The binder, an 80-residue miniprotein, covered a patch of loops and short strands on a Halorubraceae protein, the bifunctional UDP-N-acetylglucosamine pyrophosphorylase / glucosamine-1-phosphate N-acetyltransferase, or possibly one domain of it. Its first two helices lay across nonpolar side chains interspersed with charged ones. All structures and changes in binding described here were computed, and none was measured.

Target sequence: MVGPDAKVGHAVEVKNSVLMEGATIGHLSYVGDSVLGRDVNFGAGTVVANLRHDDGTVQLRVKGESTDTGRRKFGVVGGDGAKTGIDTTLNASVKLDSDARTGPGETVTRDIHTEY

Starting binder: SLMGDNLELILYYIEAVGFKAKKSGVDFLRMQLNKQAKKYPKKEVLEALEDGRKIAKQIKDKKTRERVLKILDETEKKVQ

Structure prediction before any mutation:
Amino acid sequence: MVGPDAKVGHAVEVKNSVLMEGATIGHLSYVGDSVLGRDVNFGAGTVVANLRHDDGTVQLRVKGESTDTGRRKFGVVGGDGAKTGIDTTLNASVKLDSDARTGPGETVTRDIHTEY
Amino acid sequence: SLMGDNLELILYYIEAVGFKAKKSGVDFLRMQLNKQAKKYPKKEVLEALEDGRKIAKQIKDKKTRERVLKILDETEKKVQ
């Protein structure tokens, strides 16, 4: 599902994902089983993992508590205005809060908080 | 179903994000349900809404939870 003015770059794969208004995915990226808020900008070559290596269901953390999605495949939650640097790798279940930033080449294994 | 999967993703977004993005997520939910419920068989829409309620009930913020549940109920009434 792709909202208004969302842009998917060249050689990008988007699977089973929701992109909200103005979300932009840079070329050569993979985004699966994810939900990206308004004006999210994934830099070129951003890769989202959507499986756990232990075969468990994916857990989301909300205010220190886990919510079980019941899904074996779940990528990331990107809050409005979150941006990745080029070649960012994001683990399954990672949350990028609104206006969160990664540097280029970063491997993100934990949530990035900009709001409590 | 495709509609059901998208609805679940939107609901997890609304649960997981901070207040700044929750309002925009709720508005997106309303808009997408209005568009998508017309595209799918009634039975599939009703099943997606029921599964969606299970996720919506987990939303910790009471006002957000009530607003989301109301949107799901309104959509159900439209599809009858």

Each variant was made from, and compared with, the best design so far, called the template.

## Y13W and M31N

Introducing Y13W and M31N into the binder greatly decreased its predicted affinity. Binder Tyr13, in helix 1, had nestled among the target's Met20, Val35, Gly37 and Val77 and hydrogen-bonded to Asp80, whereas binder Met31, in helix 2, had no consistent partner. The variant could not be placed reliably. Tryptophan is bulkier and lacks the hydroxyl, making it the likelier culprit, though it was not tested alone.

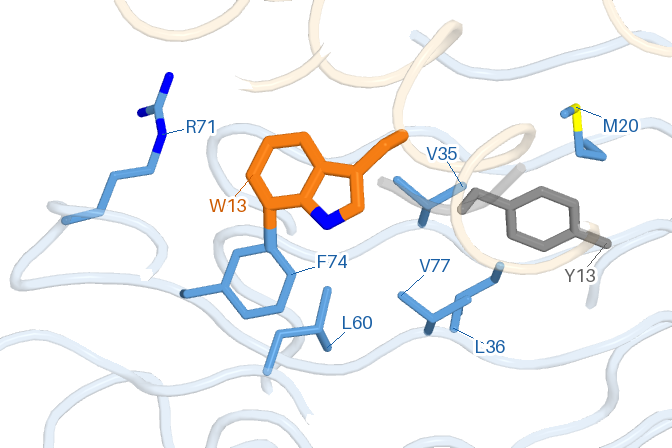
Y13W near target Met20, Val35 and Val77, with the old side chain gray, the new one orange and target residues blue. Here and below, any dashes link polar atoms that lie close in one sampled model; the discussion ignores those that don't recur across predictions.

## E15D

The E15D substitution enhanced predicted affinity, and this variant became the template. Binder Glu15, in helix 1, had leaned against target Val62 and hydrogen-bonded to Thr67. The shorter aspartate kept the charge and the Val62 contact but lost the hydrogen bond, so the contacts did not explain the gain.

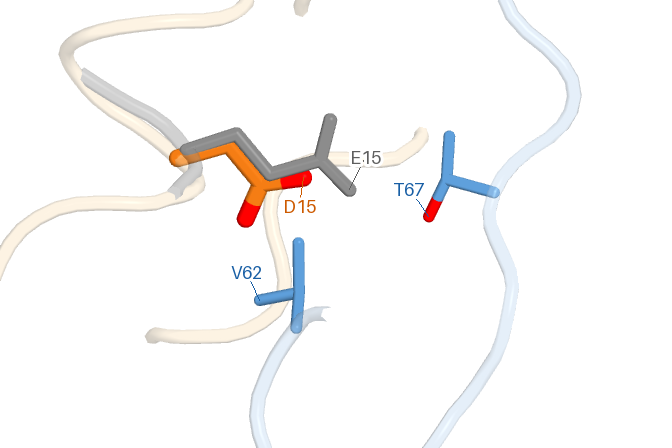
E15D beside target Val62 and Thr67.

## F28E and Q32K

In the F28E/Q32K variant, predicted recognition of the target was far poorer. From helix 2, binder Phe28 had covered the target's Met1, Val18 and Met20, with binder Gln32 also touching Met1. No reliable binding mode emerged, plausibly because charged side chains now faced a greasy patch with little to compensate for shedding their water.

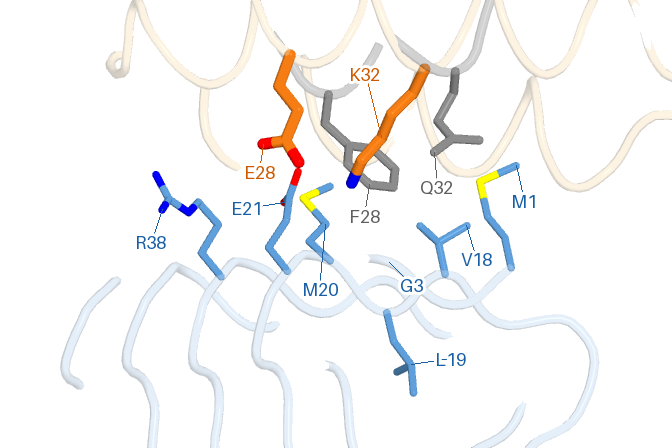
F28E and Q32K laid onto the template's pose, near target Met1, Val18 and Met20.

## F19P and Q32F

With F19P and Q32F in place, the binder was predicted to bind more tightly, and both were carried forward. Binder Pro19 only grazed target Glu115, losing the backbone hydrogen bond made by Phe19, and binder Asn6 let go of target Met1. Phe32 took over the contact of Gln32 with that methionine. An aromatic ring suits methionine, and proline may have steadied the start of helix 2, but their contributions could not be separated.

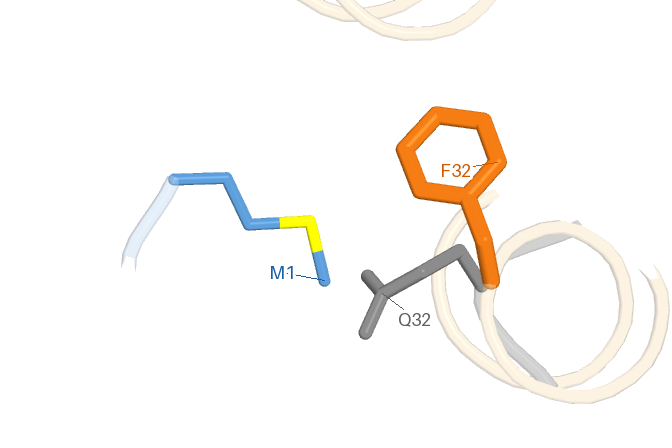
Q32F beside target Met1.

## E8W

The complex with the E8W variant was predicted to be weaker than with the template. Binder Glu8, in helix 1, had formed a salt bridge with target Arg71. Tryptophan instead lay against Arg71 and Phe74, and a separate bridge from binder Asp61 to target Lys63 disappeared. The added nonpolar contact apparently did not repay these losses.

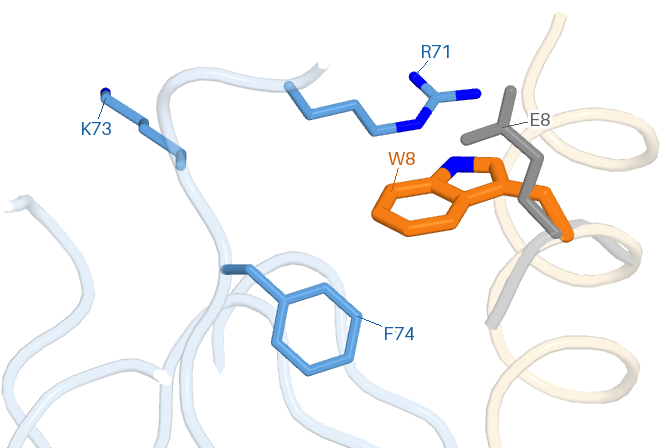
E8W beside target Arg71 and Phe74.

## E8R, A16S and F28H

Introducing E8R, A16S and F28H sharply decreased predicted affinity. Binder Arg8 hydrogen-bonded to the backbone of target Thr69 but put a positive charge next to Arg71. Ser16, in helix 1, preserved alanine's contact with target Val77 and its backbone hydrogen bond to Lys95. His28 retained only target Met20, abandoning Met1 and Val18. Repulsion and poorer coverage of the greasy patch probably both contributed.

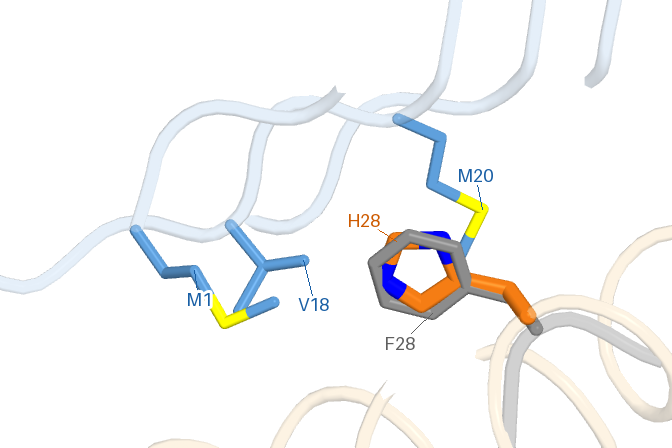
F28H near target Met1, Val18 and Met20.

## L9Q

The L9Q substitution was roughly neutral for predicted affinity and was not kept. Binder Leu9, in helix 1, had contacted the target's Ser17, Val18, Val35 and Phe74. Glutamine held on to both valines and hydrogen-bonded to the backbone of Asn16, while binder Asp5 gained bonds to target Arg71. The new polar interactions seemingly offset the lost packing.

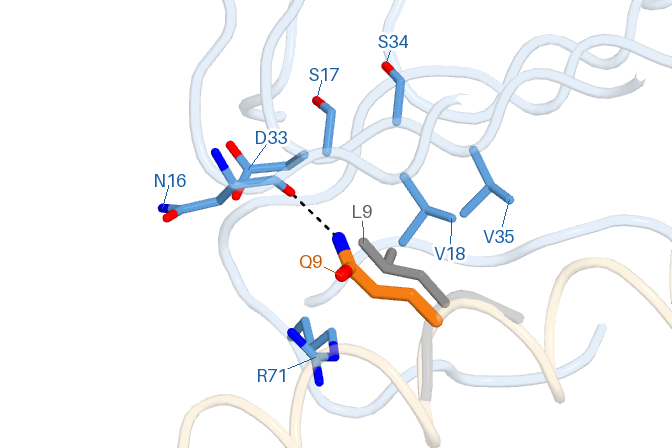
L9Q among target Asn16, Ser17, Val18 and Val35.

## A16R and D61I

In the A16R/D61I variant, predicted recognition was much poorer. Binder Arg16 kept alanine's contacts and added others, including target Leu60, backbone hydrogen bonds with Arg61 and Ser93, and a salt bridge to Asp111. In a binder loop, Ile61 gave up the bridge to target Lys63, and binder Tyr12 lost its hydrogen bond to target Thr69. The contact list alone did not explain so large a drop, although fitting arginine into a partly nonpolar site may have been costly.

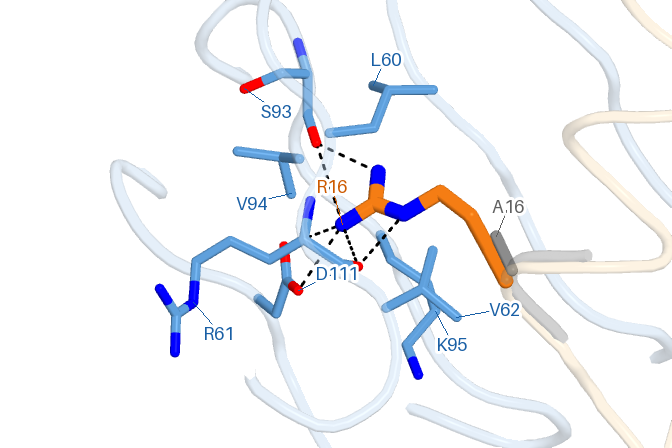
A16R near target Leu60, Arg61, Ser93, Lys95 and Asp111.

## S24L

Carrying S24L, the binder was predicted to bind far more loosely. Binder Ser24, in helix 2, had hydrogen-bonded to target Asp80, and with leucine there the model found no dependable placement. This single mutation suggested that the position needs a small side chain, a hydrogen-bond donor, or both.

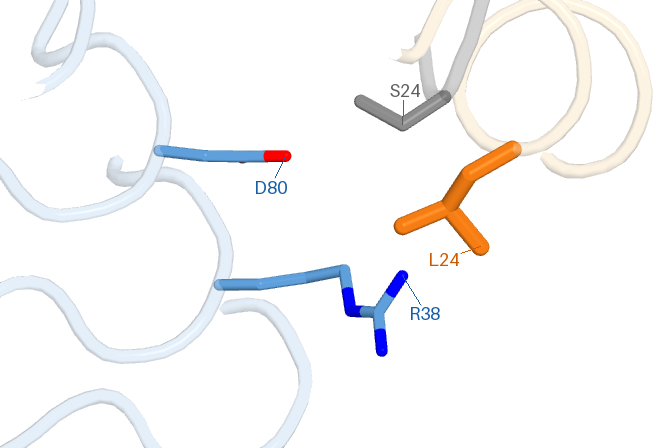
S24L beside target Arg38 and Asp80.

## D15L, A16M and F32I

The complex with the D15L/A16M/F32I variant was predicted to be much weaker than with the template. Binder residues 15, 16 and 32 had touched the target's Val62, Val77 and Met1, respectively. Although all the replacements were hydrophobic, the binding mode became uncertain. The long methionine may have crowded its site, but no mutation could be singled out.

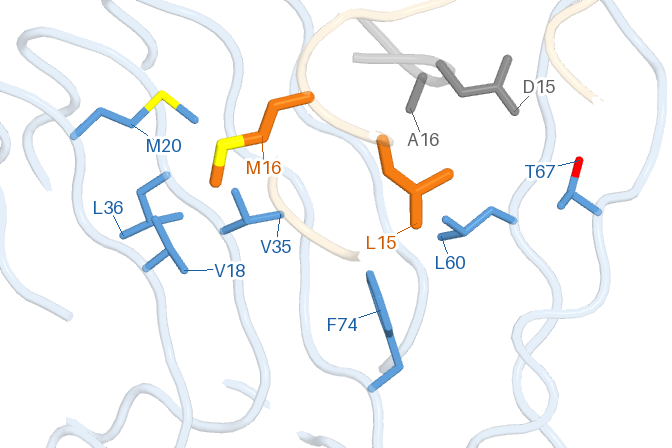
A16M and D15L laid onto the template's pose, with target Val35, Leu60, Thr67 and Phe74.

## E8Q, A21D and K35E

Introducing E8Q, A21D and K35E left predicted affinity about unchanged, and the template stayed. Binder Gln8 replaced the salt bridge to target Arg71 with a hydrogen bond, while binder Asp5 picked up a bridge to that arginine. In helix 2, where Ala21 had made only glancing contact, Asp21 hydrogen-bonded to target Ser98 and the backbone of Asp80, but sat near the latter's negative charge. Binder position 35 had no regular partner before or after. Gains and costs may have canceled.

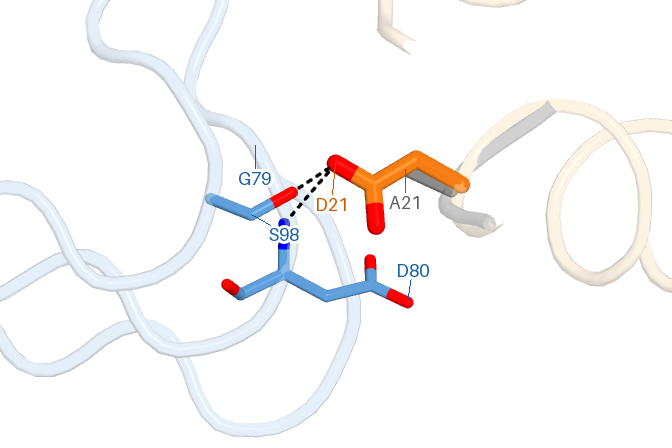
A21D beside target Gly79, Asp80 and Ser98.

## I10K, Y12R and F28L

Together, I10K, Y12R and F28L strongly reduced predicted affinity. Binder Ile10 had rested on target Val18, and binder Tyr12 against target Leu60, Thr69 and Phe74. The variant put positive charges at both helix 1 sites and removed the ring from position 28. No convincing complex was obtained, consistent with a poor match to this largely nonpolar surface.

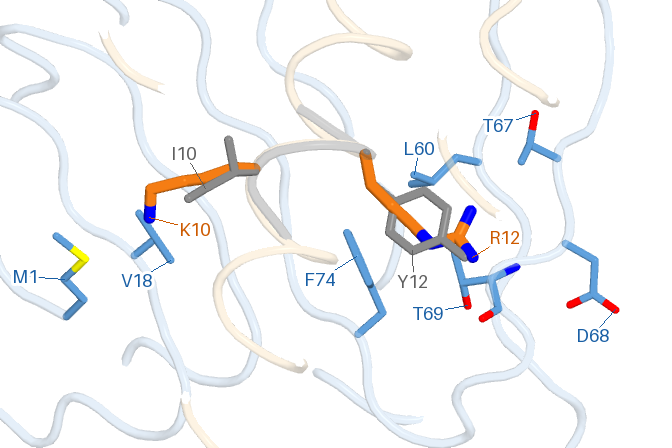
Y12R and I10K laid onto the template's pose, near target Val18, Leu60, Thr69 and Phe74.

## E8A, F28P and K60E

In the E8A/F28P/K60E variant, predicted recognition was far poorer. Binder Ala8 scarcely reached target Arg71, and Pro28 kept only Met20. In the binder loop, Lys60 had contacted target Val62, Glu65 and Thr67, whereas Glu60 touched Lys63 instead. The whole binder shifted, and its Tyr13 lost target Val77. Proline may have distorted helix 2, and the reversed charge would be unwelcome near target Glu65.

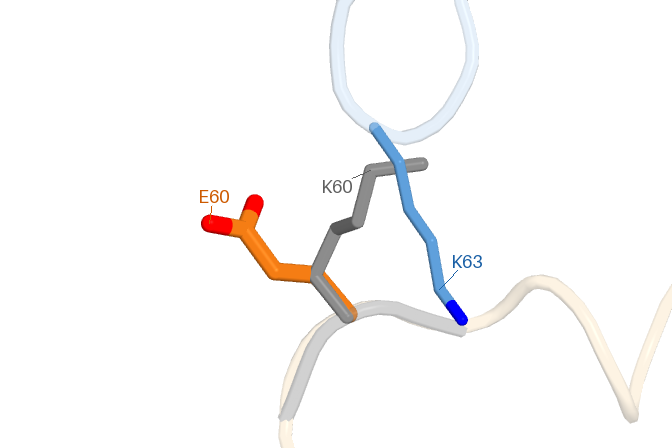
K60E beside target Lys63, with the old binder laid onto the new pose.

## Y12N and A21N

With Y12N and A21N, the binder was predicted to bind much as before, and neither was retained. Binder Asn12 still touched target Thr69 and Phe74, but lost Leu60 and the hydrogen bond to the Thr69 backbone. Asn21 hydrogen-bonded to target Asp80 and Ser98 without bringing a like charge. Either the tyrosine mattered little or these new bonds made up for it.

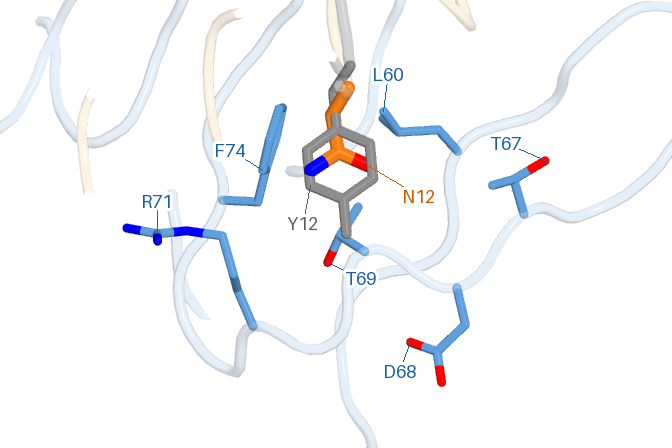
Y12N near target Leu60, Thr69 and Phe74.

## Y12T, A16V and V17I

The complex with the Y12T/A16V/V17I variant was predicted to be tighter, making it the new template. Binder Thr12 kept only target Phe74. Val16 preserved alanine's contacts and extended to target Leu60, formerly touched by Tyr12, and Val62, which binder Asp15 released. Ile17, in the loop after helix 1, made firmer contact with target Gly79 than valine had. Binder Tyr13 also gained Gly79 and a hydrogen bond to the Asp80 backbone. The combination may have seated the helix more snugly, though no mutation was tested alone.

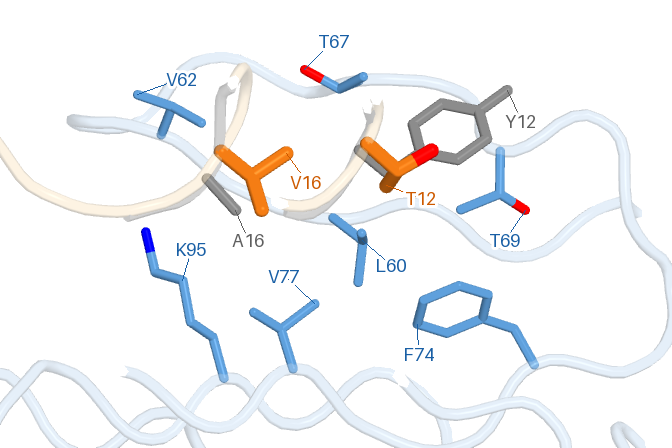
A16V and Y12T near target Leu60, Val62, Phe74 and Val77.

## E8Q, L9P and S24F

Introducing E8Q, L9P and S24F greatly decreased predicted affinity. Binder Gln8 turned from target Arg71 to Thr69, Pro9 lost Ser17, Val18 and Arg71 while gaining Val35, and Phe24 traded the Asp80 hydrogen bond for contact with Met20 and Arg38. The binder moved, breaking its hydrogen bonds to the backbone of target Asp80 and to Lys95. Proline probably disturbed helix 1, and the bulky residue at 24 echoed S24L.

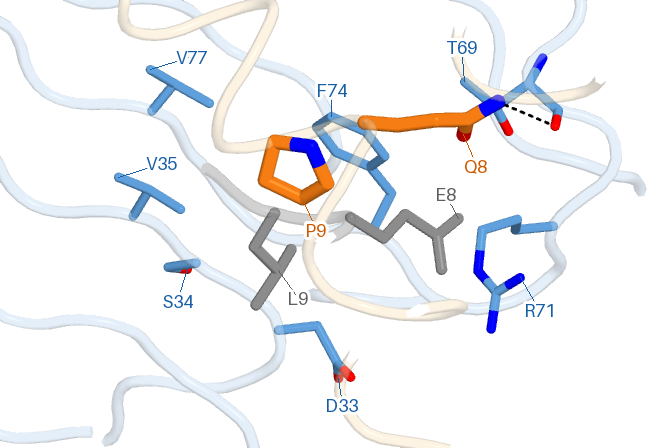
L9P and E8Q near target Val35, Thr69, Arg71 and Phe74.

## The final design

The best design carried Y12T, E15D, A16V, V17I, F19P and Q32F. It was predicted to bind far better than the starting binder, with a confidently modelled interface.

Final binder: SLMGDNLELILTYIDVIGPKAKKSGVDFLRMFLNKQAKKYPKKEVLEALEDGRKIAKQIKDKKTRERVLKILDETEKKVQ

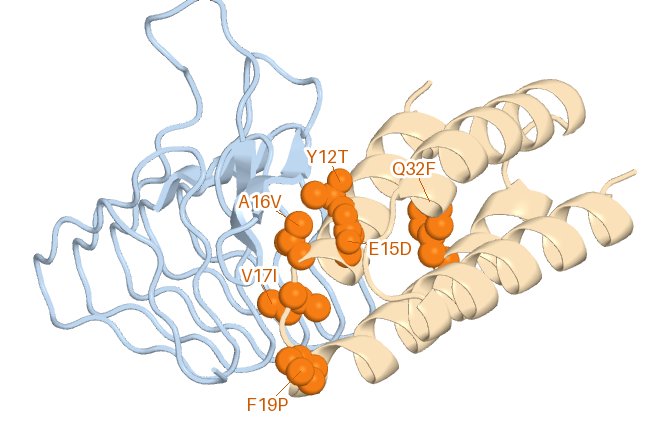
The final complex, with the target pale blue, the binder pale orange and side chains that differ from the start as orange spheres.

The predictions favored a nonpolar core with polar anchors. Binder Tyr13 lay among target Met20, Val35 and Val77, and it and the small Ser24 both hydrogen-bonded to target Asp80. Binder Phe28 and Phe32 covered the patch around target Met1, with Leu9 and Ile10 against target Val18. Every variant replacing Phe28 fared much worse, although each carried other mutations.

Compact side chains were favored toward the end of helix 1: Thr12, Asp15 and Val16, followed by Ile17. At the edge, the models supported an acid at binder position 8 facing target Arg71, and retained Lys60 near target Glu65. Binder positions 9 and 21 tolerated amides, without net gain. The predictions argued against bulk at 24 and, less directly, against tryptophan at 13, long side chains at 16, charges over the nonpolar patches and prolines in mid-helix.